User: The target is bacterial large ribosomal subunit protein bL9.

Target sequence: MKVILTTDVDYVGYMGEIKDVKRGLARNFLLPKKLAVEATPGNIKVWDQKQKIVEKHQINRKEDAESLSAGLSNLICTIKVKVGEEGKLFGSVTTQNISDEIAAKGFKVSKKDIVLDSPIKETGSYDVIIKIHPEVKASIKVEVVNEEEQAQAPQESAAASETETVASEAKTDQDEPQQEQENQE

Starting binder: PSLEEERERAFDRLYRFLERFPEEIEPGESLEVRLAGVRFRLRRDRESGLVYLEMNGERFRYEPGKEGELELFEVLFDALDEEFERRERRRQ

Predicted starting complex, target first:
């Protein structure tokens, strides 16, 4: 079905765009949350008449992106990780990790705007491009460091021994299946 | 909770799962979530680094970028939508 986005929607598109989407996404996410309206002839005509609002939104979006880019300029994000052999990580640094660190610094950047060809698997310093807007880019420096090297700071605590707690935060949220209605035949 | 409330919660959880998890899966690793009796399993291939969705015995490739992620969202939302429609029909 075709919909008109009433606002910018991550992974879907930008305000004023007409998108052809499947029913499940439209009826369970886009339409109920008022992120889109059906692309009926009437709604298309309404949104054609809103061209000045769409244009202002695009200008504001670019201006917001330029302001964010200026704030991100020269930002250094330090991500502490557990390393194994030869500086290789037990896991990897993803766009989600970088997004979380940027948020901790007071800036809001969607992980989909972070340009990372593949997860970072080694310690080091990486220049990461953030495409905030098609016409606005920022570059940040991401320093991936060994957690143990930072533990050798002059202010050493008595307990430096850490258990390996892999980020098992990817728990499936299974508590809700217990509240399903019984499927009686 | 009403079936409508269960539906809203399930789709919110699906959205949050998809927003985080494809990029948090290490090569060779898999994650599974069960929403309203529908099982979704994401697996990252060790050699290619590509993410696959497995549900109802079918396998779909996750394509990086907006178009591929939209396609994945659509497939998963349709699968969960079909389950809730099946539940509605059973109550009739």

Model: Every structure and binding effect here is a computed prediction, presumably a reasonable guess, and none has been measured.

User: Would R7G/R9E/R91Y strengthen the binder's grip on the target?

Model: No, the predicted grip weakens. R7, in the binder's first helix, hydrogen-bonds to target N28 despite lying near the positive target R27. Glycine loses that bond and tends to destabilize helices, and the binder shifts. Positions 9 and 91 make no lasting contact before or after, so R7G is the likeliest cause.

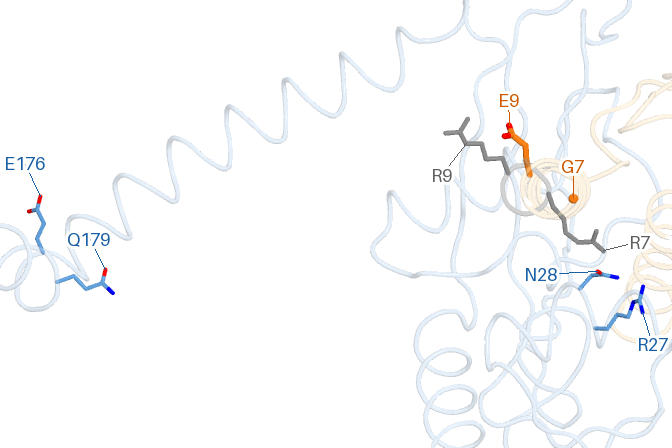
R7G and R9E near target R27 and N28, with old side chains gray, new ones orange and target residues blue. In every panel, a dashed line is a polar contact in that particular model; the text goes by what most predictions agree on, which may be fewer bonds.

User: Would E23D/L70F help or hurt the interaction?

Model: Neither, in the prediction, so the starting binder remains the reference. In the first helix, D23 keeps the hydrogen bond to target T95 and forms a salt bridge with target K111. In the second, L70 only grazes target Y11, V12 and L25, whereas the larger phenylalanine rests against them and target V21. The pose moves, and these added contacts bring no clear gain.

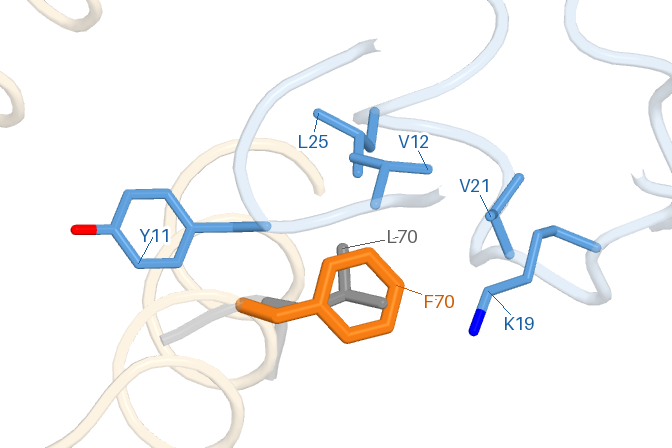
L70F beside target Y11, V12, V21 and L25.

User: For binding, is R7G/R9T/R13Q an improvement or a regression?

Model: A predicted regression. Binder positions 9 and 13 have no stable contact either way, while G7 again gives up the bond to target N28. That points to R7, although both trials also replace R9 and remove positive charge.

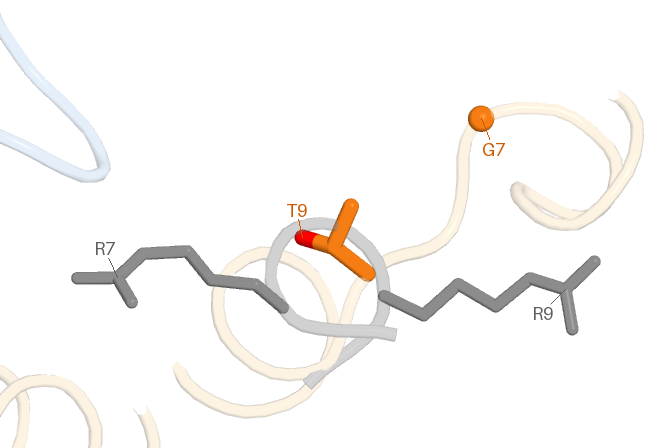
R7G and R9T, with the old binder laid onto the new pose and no target residue close enough to draw.

User: What is the expected outcome of R7E/E26D/K66M?

Model: Binding is predicted to be much weaker, with no reliable placement on the target. Glutamate at 7 might seem a better neighbor for target R27, but it cannot donate a hydrogen bond as arginine can. Methionine cannot replace the bond from K66, in the second helix, to target Y14. Binder loop residue E26 had no lasting contact, and the causes cannot be separated.

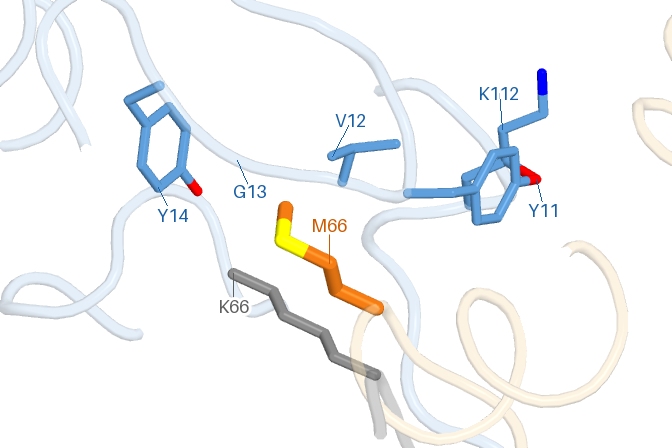
K66M near target Y11, V12 and Y14.

User: Would E74G/E85D tighten the grip?

Model: No, modelled binding stays roughly where it was. In the second helix, glycine gives up E74's contacts with target V21 and L25 and its hydrogen bond to the backbone of target K22. The shorter D85 keeps the salt bridge to target R27 but loses target R23. As the binder shifts, its E71 pairs with target K22 and its E19 forms a backbone hydrogen bond with target Y11, which may compensate.

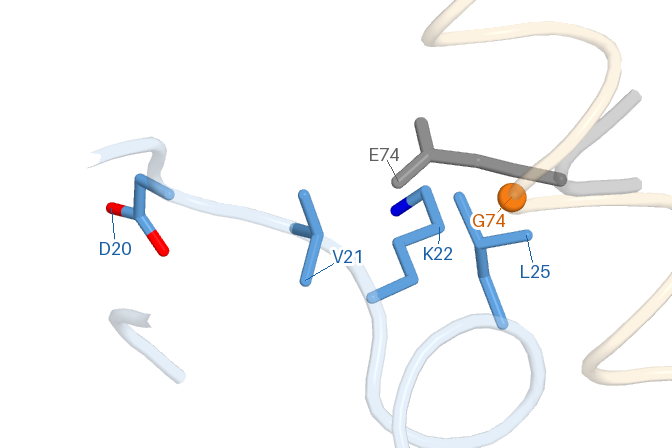
E74G beside target V21, K22 and L25.

User: Does E19K/P22L/F73I help or hurt?

Model: It helps greatly in the prediction, and becomes the reference. In the first helix, E19 sat near the like-charged target D10. Lysine turns that repulsion into a salt bridge and also lies against target Y11. Binder L22 reaches the same ring, where proline made no lasting contact. In the second helix, position 73 trades target Y11 for target L25.

The pose adjusts, adding hydrogen bonds from binder Y15 to the backbone of target D10 and from binder E23 to target Y11. Better charge matching and nonpolar cover for the tyrosine plausibly explain the gain, though no change is tested alone.

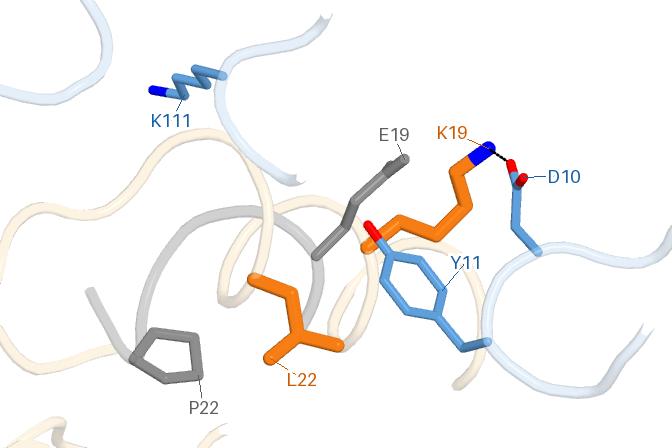
E19K and P22L beside target D10 and Y11.

User: Is F77L/D81E/R87L a step up or down from the reference?

Model: A large step down in predicted binding, leaving no trustworthy pose. All lie in the second helix. F77 had covered target G24, L25 and F29, while D81 paired with target R23 and R27 and hydrogen-bonded to target N28. A shorter leucine and a longer acid may fit this patch poorly. Binder R87 had no stable contact.

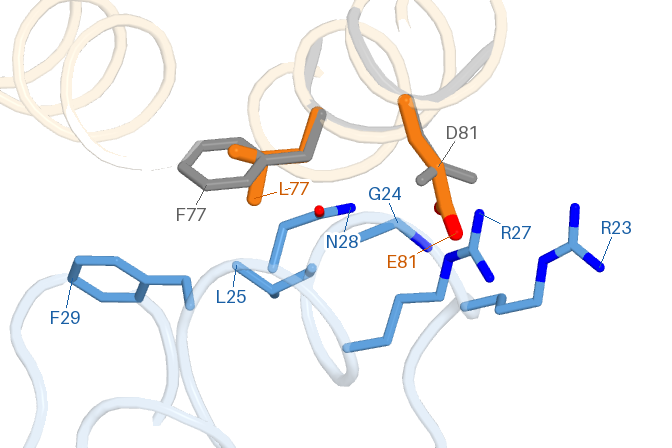
D81E and F77L near target R23, R27, N28 and F29, with the variant laid onto the earlier design's pose.

User: What should we expect from R9S/L70I/D81Y?

Model: A large loss of predicted binding. Binder Y81 hydrogen-bonds to target R23 and R27, but lacks aspartate's charge and loses the bond to target N28. The pose shifts, and binder E85 loses its salt bridge to target R27. Binder I70 only brushes target V12, where leucine sat firmly, and position 9 makes no lasting contact. Disrupted pairing with the arginines seems the main cost.

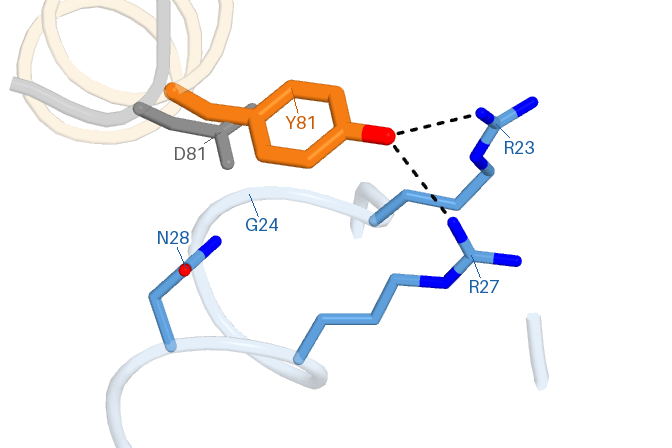
D81Y among target R23, G24, R27 and N28.

User: Would E23R/K66I/E85K strengthen binding?

Model: No, it is predicted to weaken it. Binder K85 puts positive charge beside target R27, where glutamate had bridged target R23 and R27. Arginine at binder position 23 loses the hydrogen bond to target Y11 and the salt bridge to target K112, while I66 gives up a faint contact with target Y14. The shifted pose also separates binder K19 from target D10, so lost charge pairs are a likely explanation.

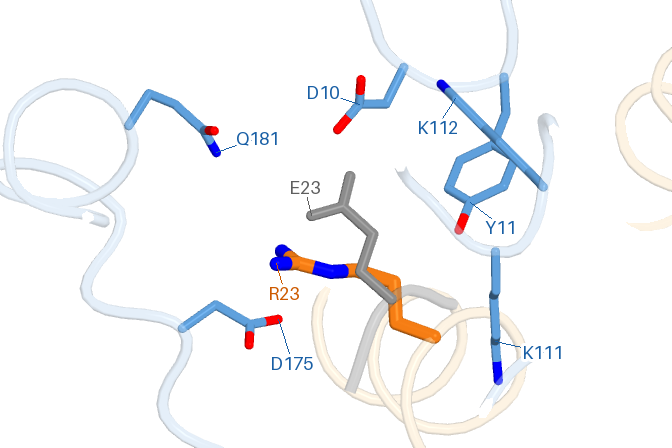
E23R near target D10, Y11, K111 and K112.

User: Would G65S/L70F help or hurt?

Model: Help, according to the prediction, and this becomes the reference. Binder L70 rested on target V12, and phenylalanine extends that contact to target K19 and V21. With a shift in pose, binder Y15 settles against target Y11 but loses its bond to the backbone of target D10. S65, in a binder loop, has no stable contact.

The ring probably fills this largely nonpolar patch better. However, L70F brought no gain alongside E23D earlier, so the benefit may depend on the intervening changes or on serine.

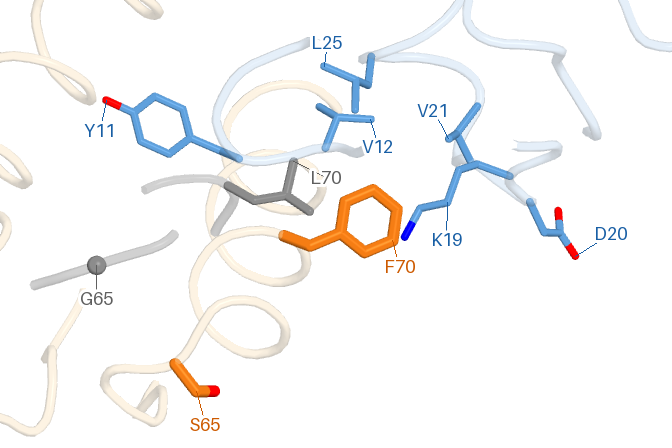
L70F and G65S, shown with target V12, K19 and V21.

User: Is F11V/L22A/E23P an improvement or a regression?

Model: A severe predicted regression, with no dependable pose. Binder F11 had leaned on target N28, and binder L22 and E23 both met target Y11. Valine and alanine offer less surface, while proline removes the hydrogen-bonding side chain and may distort the first helix.

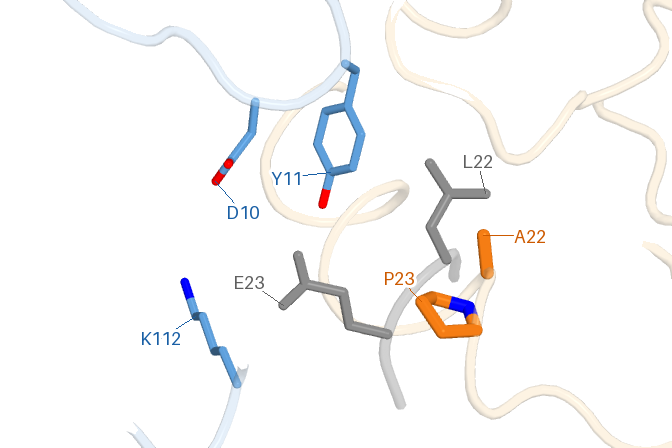
E23P and L22A near target D10, Y11 and K112, with the variant laid onto the earlier design's pose.

User: What is the likely outcome of F11N/D12E/F77H?

Model: Computed binding falls sharply. Binder N11 still touches target N28, and binder E12 keeps the salt bridge to target K33. The more polar H77 meets target G24 and L25 but loses target F29, and binder Y15 leaves target Y11 as the pose moves. Replacing both phenylalanines with polar residues may cost hydrophobic burial or unsettle the binder's fold.

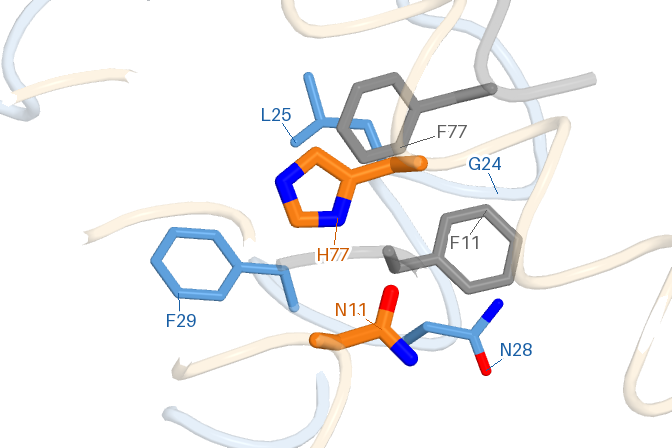
F77H and F11N beside target L25, N28 and F29.

User: Would E23D/L76M improve the grip?

Model: No, the computed grip is about the same. Binder D23 keeps the hydrogen bond to target Y11, sits against its ring and pairs with target K112. Binder Y15 loses target Y11 in the shifted pose, perhaps offsetting this. Position 76, in the second helix, has no lasting contact either way.

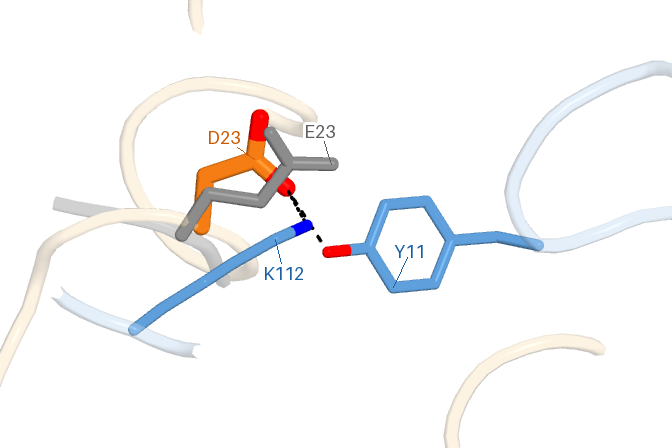
E23D near target Y11 and K112, with the old binder laid onto the new pose.

User: Does E23D/R87L help or hurt?

Model: Neither, by prediction. Binder D23 again bonds to and rests against target Y11, so either acid seems to serve. Binder L87 makes no stable contact, and its tolerance here suggests that F77L or D81E caused the earlier loss.

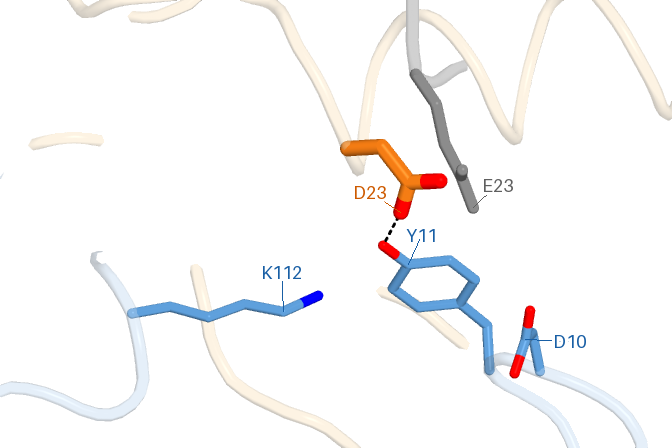
E23D beside target D10, Y11 and K112.

User: Is L22E/D78L/E85Q better or worse than the reference?

Model: Worse, in modelled binding. Binder E22 stays on target Y11 and gains a salt bridge to target K112, but binder Y15 and E23 lose their hold on that tyrosine. In the second helix, L78 touches target R23 but cannot keep aspartate's hydrogen bond to the backbone of target G24. Neutral Q85 only skims target R23 and R27. Removing acids from this basic patch probably outweighs the new pairing.

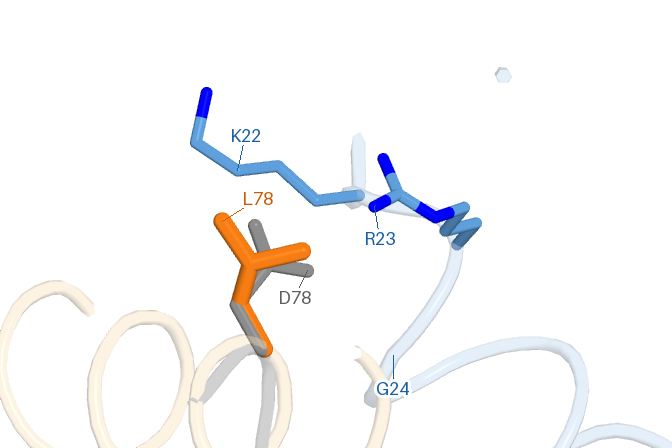
D78L near target K22, R23 and G24, with the old binder laid onto the new pose.

User: What is the expected effect of K19I/D78N/D81E?

Model: Binding is expected to diminish. Binder I19 retains contact with target Y11 but has no charge for target D10. Binder N78 loses target K22 and the bond to the backbone of target G24. Binder E81 preserves aspartate's interactions with target R23, R27 and N28, so the contacts point more toward the other two changes.

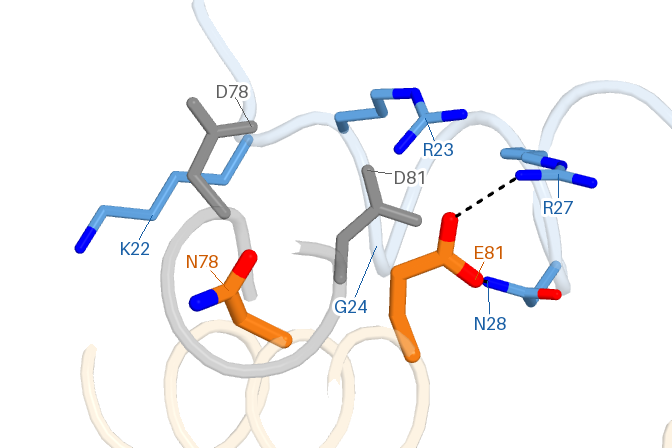
D81E and D78N beside target K22, R23, G24, R27 and N28.

User: Would K66Q/E74D/F77M strengthen the grip?

Model: No, predicted binding holds about level. Binder Q66 keeps the hydrogen bond to target Y14, and D74 keeps the one to the backbone of target K22. Binder M77 covers target L25 and F29 as phenylalanine did, suggesting that a long nonpolar side chain can stand in for the ring. New contacts from binder F70 and I73 to target Y11 and V12 bring no clear gain.

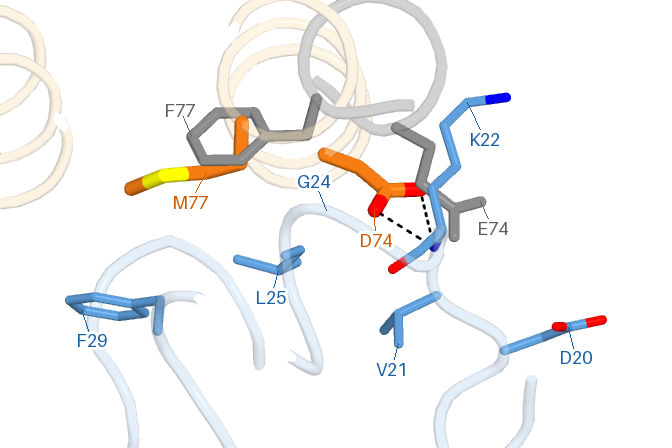
E74D and F77M near target V21, K22, L25 and F29.

User: Which design comes out best overall?

Model: The one carrying E19K/P22L/G65S/L70F/F73I. It is predicted to bind far better than the start, with a confidently modelled interface.

Its sequence: PSLEEERERAFDRLYRFLKRFLEEIEPGESLEVRLAGVRFRLRRDRESGLVYLEMNGERFRYEPSKEGEFELIEVLFDALDEEFERRERRRQ

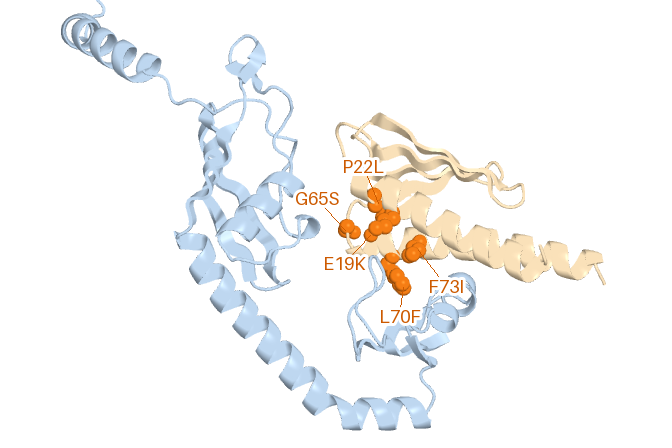
The whole final complex, with the target pale blue, the binder pale orange and side chains that differ from the start as orange spheres.

User: What does this target want from a binder?

Model: The predictions favor nonpolar contacts flanked by matched charges, though every trial combines changes, so individual preferences are inferences.

Around target D10 and Y11, they favor lysine at binder position 19, leucine at 22 and either acid at 23. The patch formed by target V12, V21, L25 and F29 suits phenylalanine at binder position 70, isoleucine at 73, and phenylalanine or methionine at 77, with binder Y15 spanning target Y11 and F29.

The target's basic stretch from K22 to R27 favors aspartate at binder positions 78 and 81 and an acid at 85, while 74 is more forgiving. At the edges, the better designs keep binder R7 and F11 against target N28, an acid at 12 for target K33, and lysine or glutamine at 66 for target Y14.

The predictions argue against an acid at binder position 19, a neutral or positive residue at 85, tyrosine at 81, small or polar replacements for F11 and F77, and glycine at 7 or proline at 23 in the first helix.